# Tuning a minibinder against MraZ, side chain by side chain

The target, the transcriptional regulator MraZ from Opitutae: MSANNTGKFFGEYRHSVDDKGRLTIPSQWRPELDSDANNFLALPSLTEKSVTVYPPRMIEQLYERFSQISMGNKDGQRAIRRVMSMAQNFSFDRQGRINLSEKLIKHAGLSKSVVLLGEASKFMIYDEALYDQLMAEDEASDDLADIAKDFGF

The starting binder, 92 residues long: SSSKELSKKLDFFFFNLLGNDPGFPYESPDGKRRSIKPPFAMRQKFLKSLAESNLSDEEILEKLEKFLAKFFKKYDKHGGEEVFLKELKKLR

Predicted structure:
């Protein structure tokens, strides 16, 4: 493994989704997912067409965040319930693959090809065509960044 | 006050501001609930720069602090940075 940090997910990896809906987790990340329970939590993104995958060590912090968002806030409570209704606990198989639920695949619009993005404490799964479109739009215009900040991003 | 403390601090930064969902939640001084995170391209370019570097945790923290200072200076309209730094101090 790179001399970079243990316990973190870095890099951009492109993979095919097989006919059974399985995709390969980069070998560079498998030690990070190999905790006591070898379990991770996949959730739909609320703000993007993507799937977020949390390692076990981040689950407590995630639940604390959900508590902060939902405290005294009916809209936050509804959003958390929706996200959790689509949550998927998952372990990778002996070949390092995961099998996302149909709910998560549909949410993110995943087709035959995906991009796996390390975000250090977690990773994301995007449809490859959508990811390429998002990156191309940012290169073409700074206005998208300004629009995002107007909505508190 | 150890390498564990540094790791928790890094996880806090990455989870709260570089995650895409739902961003860092906070209550602004006017009492409104808000959320803030860097724009997608800004986030991805920064994360890519870390992935292409062979950095120690201390070096990553230094880069994070500079990135977030620049981000908050440009994009924080409602006092999110003050709340973020207050939450960061609780990690001791």
């Amino acid at each position: 493994m790179s001399a970079n940090n243990t316990g973190k997910f870095f890099g951009e990896y492109r993979h095919s989704v097989d006919d059974k809906g399985r995709l390969t987790i980069p070998s560079q990340w498998r030690p990070e997912l190999d905790s006591d329970a070898n379990n991770f939590l996949a959730l739909p993104s609320l703000t993007e067409k993507s799937v977020t995958v949390y390692p076990p060590r981040m689950i407590e912090q995630l639940y604390e965040r959900f508590s902060q968002i939902s405290m005294g806030n009916k809209d936050g409570q509804r959003a958390i319930r929706r996200v959790m209704s689509m949550a998927q606990n998952f372990s990778f198989d002996r070949q390092g693959r995961i099998n996302l639920s149909e709910k998560l695949i549909k949410h993110a619009g995943l087709s035959k090809s995906v991009v796996l993005l390390g975000e250090a404490s977690k990773f994301m799964i995007y449809d490859e065509a959508l990811y390429d479109q998002l990156m191309a739009e940012d290169e073409a215009s700074d206005d998208l960044a300004d629009i995002a900040k107007d909505f508190g991003f | 006050s150890s390498s564990k403390e540094l790791s928790k601090k890094l996880d806090f930064f990455f989870f709260n501001l570089l995650g895409n969902d739902p961003g860092f939640p906070y209550e602004s001084p006017d009492g409104k609930r808000r959320s803030i995170k860097p724009p997608f391209a800004m986030r991805q370019k920064f994360l890519k720069s870390l992935a292409e570097s062979n950095l120690s945790d201390e070096e990553i923290l230094e880069k994070l602090e500079k990135f977030l200072a620049k981000f908050f200076k440009k994009y924080d309209k409602h006092g999110g940075e003050e709340v973020f730094l207050k939450e960061l101090k609780k990690l001791r």

The binder's first helix lay against MraZ's Lys8 and a patch running from Tyr54 to Arg65. The following loop reached target residues Ser45 to Glu48, and the second helix met the target's Phe10, Leu117, Tyr131 and Met135.

All structures and binding outcomes here were computed, not measured. Each design mutated the template, the best binder up to that point.

## 1. Phe14Asn/Phe15Asp/Asn20Asp

Phe14 touched the target's Lys8 and Ala120, Phe15 its Tyr54, Met58, Gln61, Leu62 and Arg65, and Asn20 its Glu48. Predicted affinity went down. In a shifted pose, Asn14 and Asp20 found hydrogen bonds, but Asp15 kept only a salt bridge to MraZ's Arg65. The new polar contacts probably could not repay the lost aromatic packing.

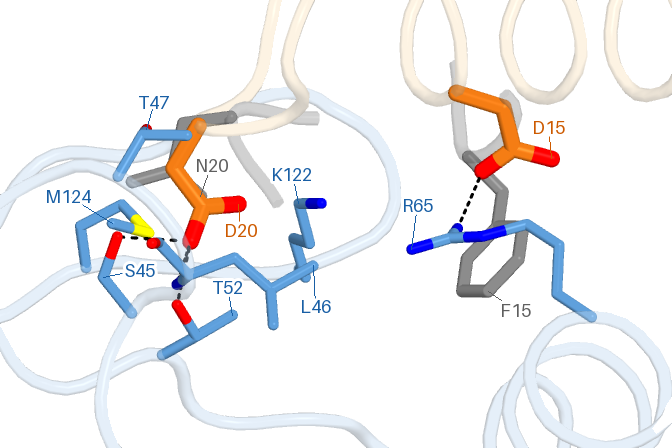
Asn20Asp and Phe15Asp near the target's Ser45, Thr52, Arg65 and Lys122, with old side chains gray, new ones orange and target residues blue. Here and below, any dashes link polar atoms that lie close in one sampled model; the text counts only contacts that most of the models share.

## 2. Pro25Gln/Arg33Lys

Pro25 rested on the target's Arg65, and Arg33 on its Asn73. The modelled effect on binding was about neutral, and the template stayed. Gln25 met MraZ's Ile69 and Lys33 hydrogen-bonded to its Met71 backbone, apparently an even trade.

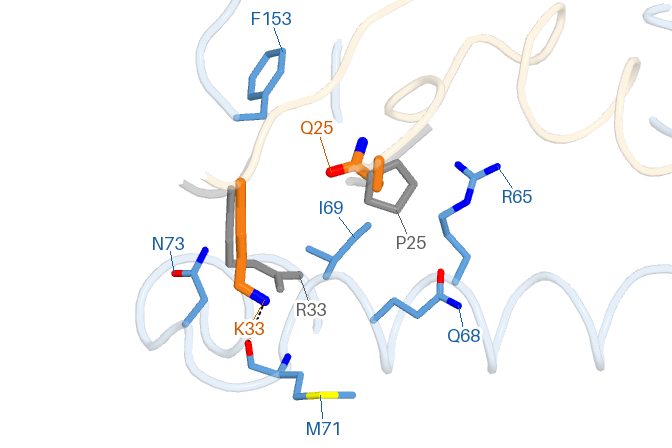
Arg33Lys and Pro25Gln with the target's Arg65, Ile69, Met71 and Asn73.

## 3. Leu10Met/Phe40Gly

Leu10 touched the target's Lys8, while Phe40 nestled among its Tyr126, Tyr131, Leu134 and Met135. The pair was predicted to compromise binding. Met10 kept its contact, but Gly40 held nothing and the pose moved. Emptying that hydrophobic site was the likelier cost.

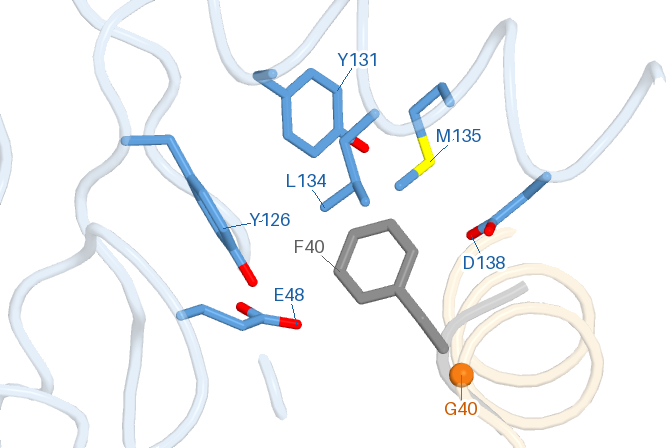
Phe40Gly with the target's Tyr126, Tyr131, Leu134 and Met135.

## 4. Asp11Glu/Phe14Lys/Ala41Arg

Asp11 formed a salt bridge with the target's Arg57, Phe14 touched its Lys8 and Ala120, and Ala41 sat against its Asp138. Affinity was estimated to be far below the template's. No reliable complex emerged, leaving no contacts to explain why.

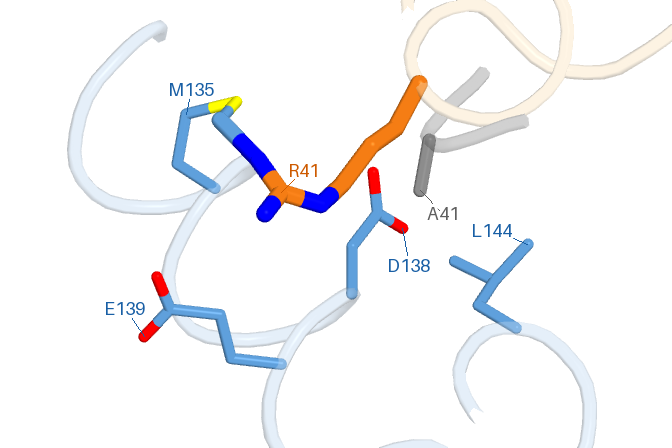
Ala41Arg near the target's Met135, Asp138 and Glu139.

## 5. Asp11Met/Asn20Thr/Lys74Trp

Asp11 paired with the target's Arg57 and Asn20 touched its Glu48, while Lys74 had no stable partner. The prediction was a steep decline, and the binder's placement was uncertain. Removing Asp11's charge may have contributed, though charge-preserving Glu11 had also appeared in a poor design.

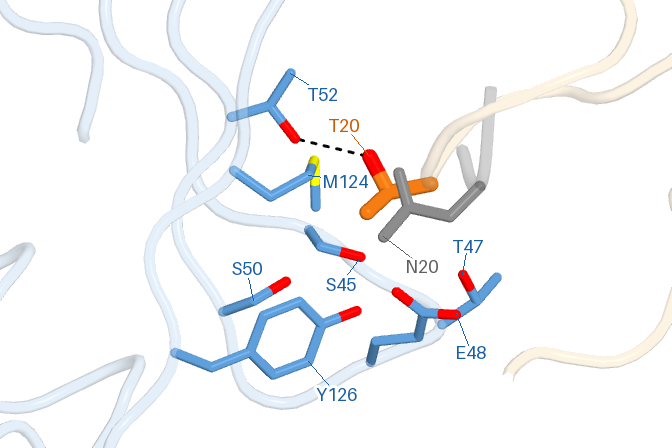
Asn20Thr near the target's Ser45, Thr47, Glu48 and Thr52.

## 6. Asp21Gly/Ser53Lys

Asp21 lay against the target's Ser45 and hydrogen-bonded to its Leu46 and Thr47 backbone, while Ser53 grazed its Asn4. The modelled variant bound more favorably and became the template.

Neither new residue made much contact. Instead the binder resettled, with Ser7 hydrogen-bonding to MraZ's Lys8 and Asp11 reaching its Ser121. Glycine's flexibility may have allowed this, but neither mutation was tested alone.

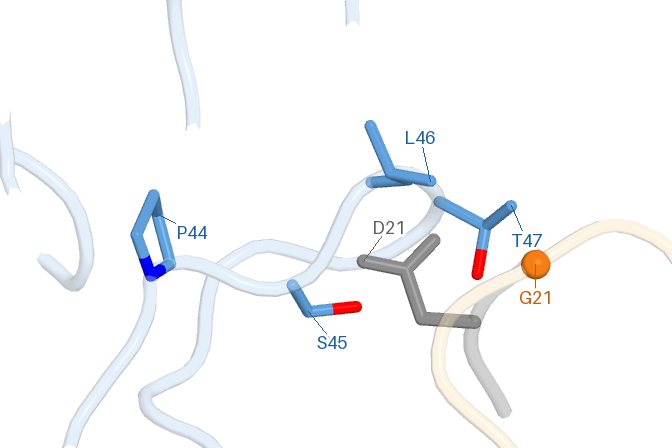
Asp21Gly beside the target's Pro44, Ser45, Leu46 and Thr47.

## 7. Phe15Lys/Asp57His

Phe15 covered the target patch around Met58 and Leu62, and Asp57 touched the target's Thr6. Predicted affinity fell sharply, with no dependable pose. Like aspartate earlier, lysine put a charge where a ring had fitted, which plausibly hurt.

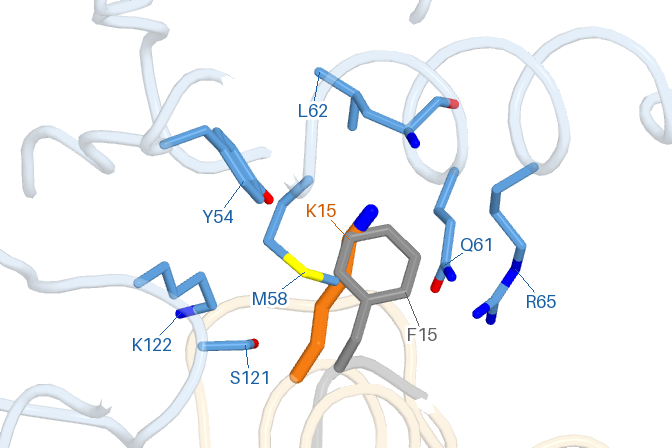
Phe15Lys, overlaid on the template's pose, with the target's Tyr54, Met58, Leu62 and Arg65.

## 8. Lys45Ala/Asn54Thr

Lys45 made a salt bridge with the target's Glu139, and Asn54 hydrogen-bonded to its Asn4. The computed effect on binding was detrimental. Ala45 met MraZ's Phe153, Thr54 only brushed the N-terminus, and the shifted binder lost Arg43's bridge to the target's Glu48. New hydrophobic contacts apparently did not make up for the polar ones.

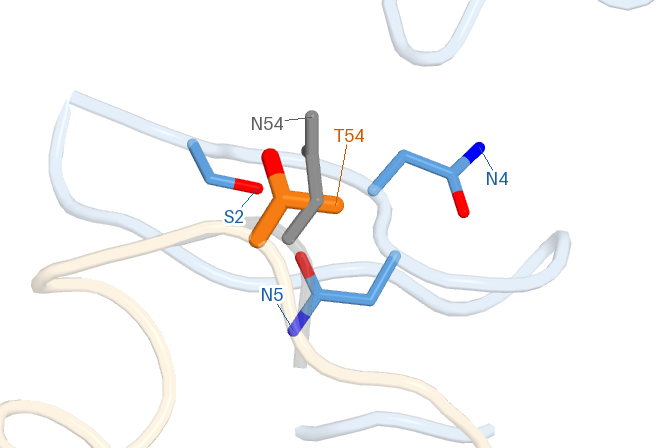
Asn54Thr near the target's Ser2, Asn4 and Asn5.

## 9. Leu10Ile/Lys63Gln/Lys70Leu

Leu10 leaned on the target's Lys8, and neither binder lysine had a lasting contact. These mutations were predicted to weaken binding. Ile10 kept the same partner and the other two stayed free, so their contacts explain little. The pose did move, breaking Lys48's salt bridge to MraZ's Glu12.

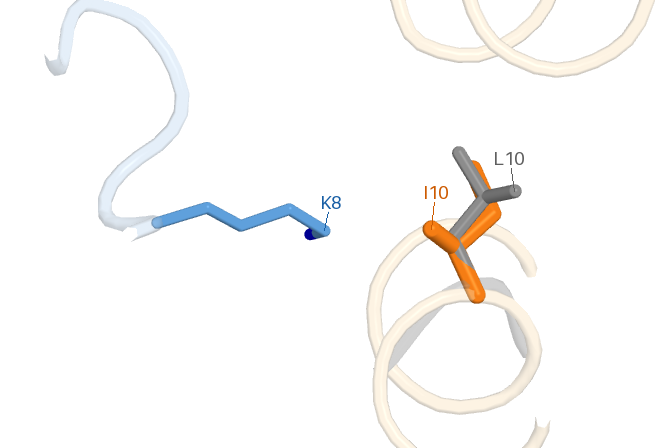
Leu10Ile beside the target's Lys8.

## 10. Gly23Gln/Phe40Tyr

Gly23's backbone hydrogen-bonded to the target's Arg65, and Phe40 occupied its hydrophobic site. Estimated affinity was lower than the template's. Gln23 lost the bond, while Tyr40 gained one to MraZ's Glu48 but left its Tyr126 and Tyr131. The hydroxyl may have drawn the ring out of place.

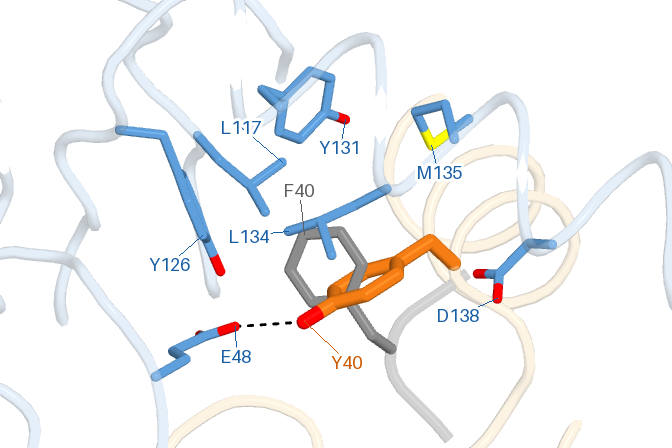
Phe40Tyr with the target's Glu48, Tyr126, Tyr131 and Met135.

## 11. Asn20Gln/Ala51Lys/Lys74Arg

Asn20 now hydrogen-bonded to the target's Pro44, Leu46 and Tyr54. Ala51 touched its Phe10, and Lys74 skimmed its Asp142. The forecast was a decline in binding. Lys51 spread onto MraZ's Gly11 and Tyr13, and Arg74 paired with its Asp143, but Gln20 kept only the Leu46 bond. Glutamine was perhaps too long for that spot.

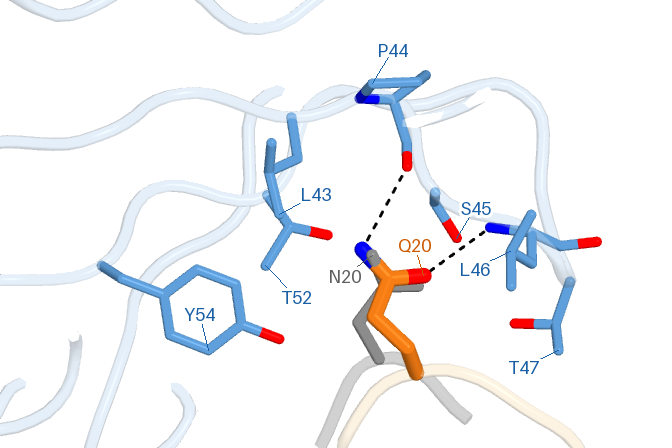
Asn20Gln with the target's Pro44, Ser45, Leu46 and Tyr54.

## 12. Asp11Ile/Phe12Gln/Asp57Tyr

Asp11 bridged the target's Lys8 and Arg57, Phe12 touched its Gln61, and Asp57 its Thr6. In simulation the variant bound far less favorably and found no convincing placement. Isoleucine cannot form salt bridges, a plausible but unisolated cause.

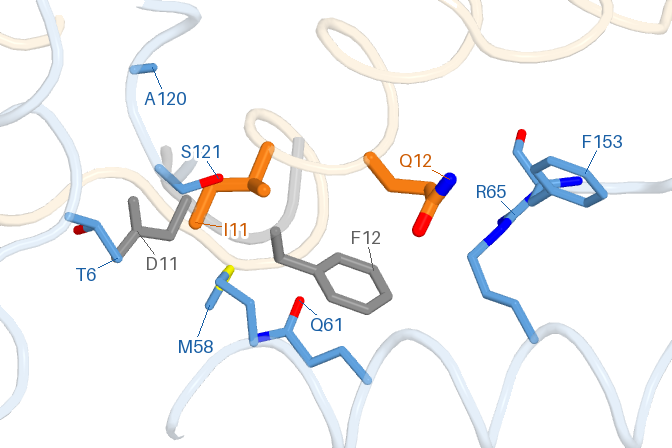
Asp11Ile and Phe12Gln near the target's Met58, Gln61 and Ser121.

## 13. Phe14Leu/Asn20Ile

Phe14 rested on the target's Ala120, and Asn20 hydrogen-bonded to its loop around Ser45. Predicted affinity dropped steeply. Leu14 preserved its contact, whereas Ile20 swapped hydrogen bonds for packing against MraZ's Leu46, Leu62 and Phe66. That points toward position 20 needing a polar group.

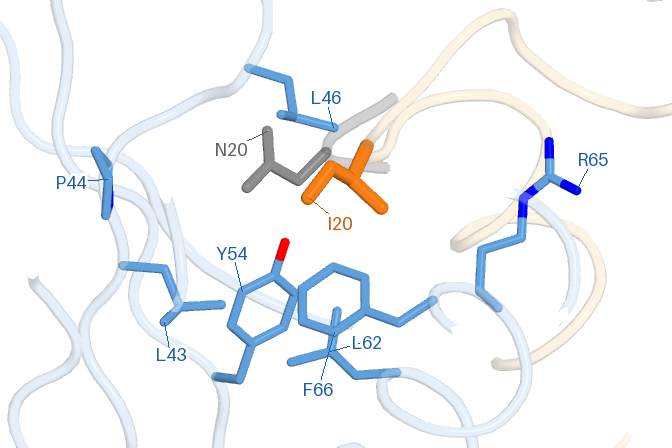
Asn20Ile with the target's Leu46, Tyr54, Leu62 and Phe66.

## 14. Leu18Phe/Phe71Leu

Leu18 lay against the target's Glu119, with a backbone hydrogen bond to its Lys122. Phe71 had no steady hold on MraZ. The modelled effect was strongly detrimental. Phe18 kept the bond but lost the packing, and the binder's Gln44 also let go of Glu119. The ring may have fitted poorly, or Leu71 may have disturbed the binder's fold.

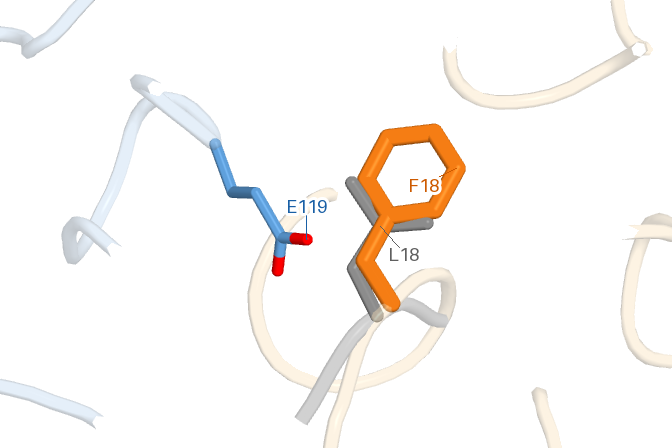
Leu18Phe beside the target's Glu119.

## 15. Phe14Ser/Gln44Val/Glu81Lys

Phe14 touched the target's Ala120, Gln44 hydrogen-bonded to its Glu119 and touched its Met135, and Glu81 had no partner. The trio was predicted to boost binding and became the template.

In an adjusted pose, Ser14 hydrogen-bonded to MraZ's Glu119 backbone, Ser121 and Lys122. Val44 settled against the target's Leu117, Tyr131 and Met135, and Lys81 stayed free. A small hydroxyl probably suits the polar loop, and valine the greasy patch. Asn14 had made similar bonds in design 1, which lacked Phe15, so those bonds alone seem insufficient.

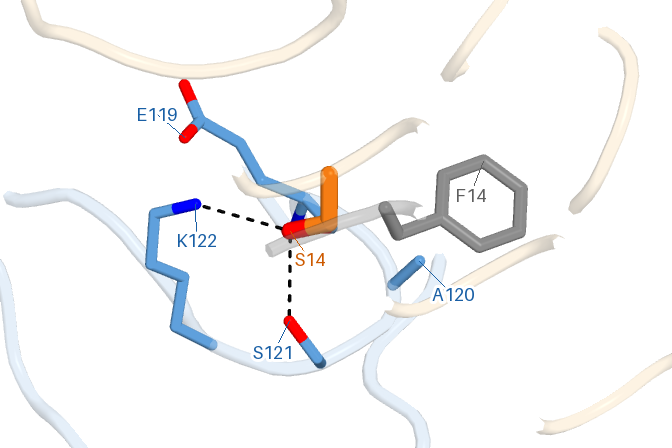
Phe14Ser with the target's Glu119, Ala120, Ser121 and Lys122.

## 16. Arg43Lys/Leu47Arg/Lys70His

Arg43 and Lys70 formed salt bridges with the target's Glu48 and Asp146 respectively, and Leu47 lay on its Leu117 and Glu119. Estimated affinity was far lower than the template's, with no trustworthy pose. Arginine against the hydrophobic Leu117 is one suspect, and disrupted salt bridges another.

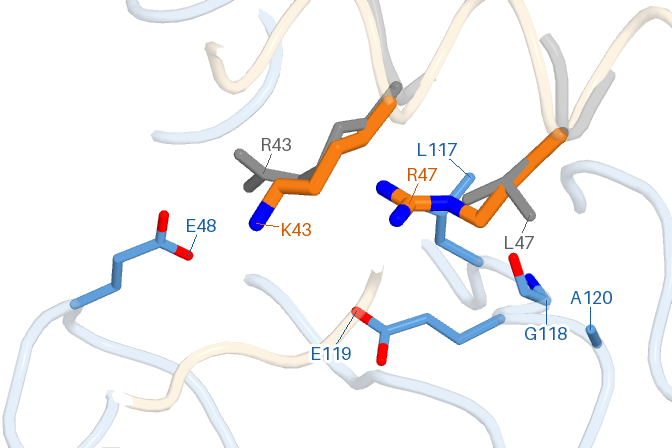
Leu47Arg and Arg43Lys near the target's Glu48, Leu117 and Glu119.

## 17. Asn20Lys/Pro39Glu/Lys48Val

Asn20 now hydrogen-bonded to the target's Ser45 and Thr52, Pro39 grazed its Asp138, and Lys48 paired with its Glu12. The prediction was a large decline. The pose shifted, Lys20 merely touched MraZ's Glu48, Val48 lost the salt bridge, and Glu39 sat near the like-charged Asp138. Each change could have cost something.

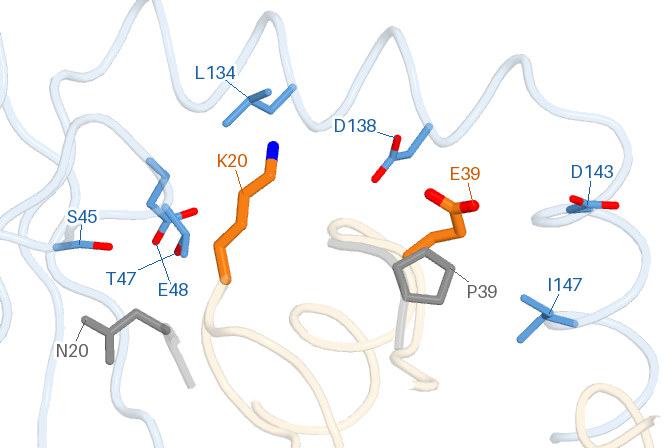
Asn20Lys and Pro39Glu near the target's Ser45, Glu48 and Asp138.

## What MraZ wants from a binder

Design 15 was the best overall, carrying Phe14Ser, Asp21Gly, Gln44Val, Ser53Lys and Glu81Lys. It was predicted to bind far better than the start, with a confidently modelled interface.

Its sequence: SSSKELSKKLDFFSFNLLGNGPGFPYESPDGKRRSIKPPFAMRVKFLKSLAEKNLSDEEILEKLEKFLAKFFKKYDKHGGKEVFLKELKKLR

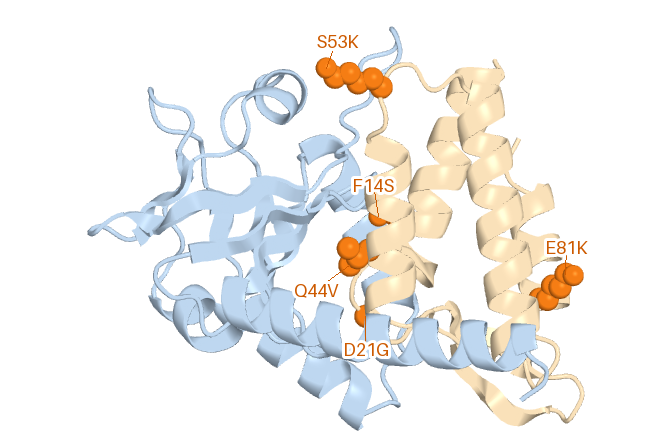
The final complex, with MraZ pale blue, the binder pale orange and side chains that differ from the start as orange spheres.

Mutations always came in groups, so lessons about single positions are inferences. The predictions favor two aromatic anchors on the binder: Phe15 against the target's Tyr54, Met58 and Leu62, and Phe40 among its Tyr126, Tyr131, Leu134 and Met135. Aliphatic Val44 and Leu47 extend that packing over MraZ's Leu117.

Compact polar side chains are favored around them: Asp11 between the target's Lys8 and Arg57, Ser14 at its Glu119 to Lys122 loop, and Asn20 beside its Ser45 and Thr52, followed by a flexible Gly21. Positive residues at binder positions 43, 45, 48, 70 and 74 complement the target's acidic Glu48, Asp143, Glu12 and Asp146.

The models argue against a charge at binder position 15, glycine or tyrosine at 40, and an acid facing MraZ's Asp138. Every design that replaced Asp11 or Asn20, even conservatively, was predicted to bind more weakly.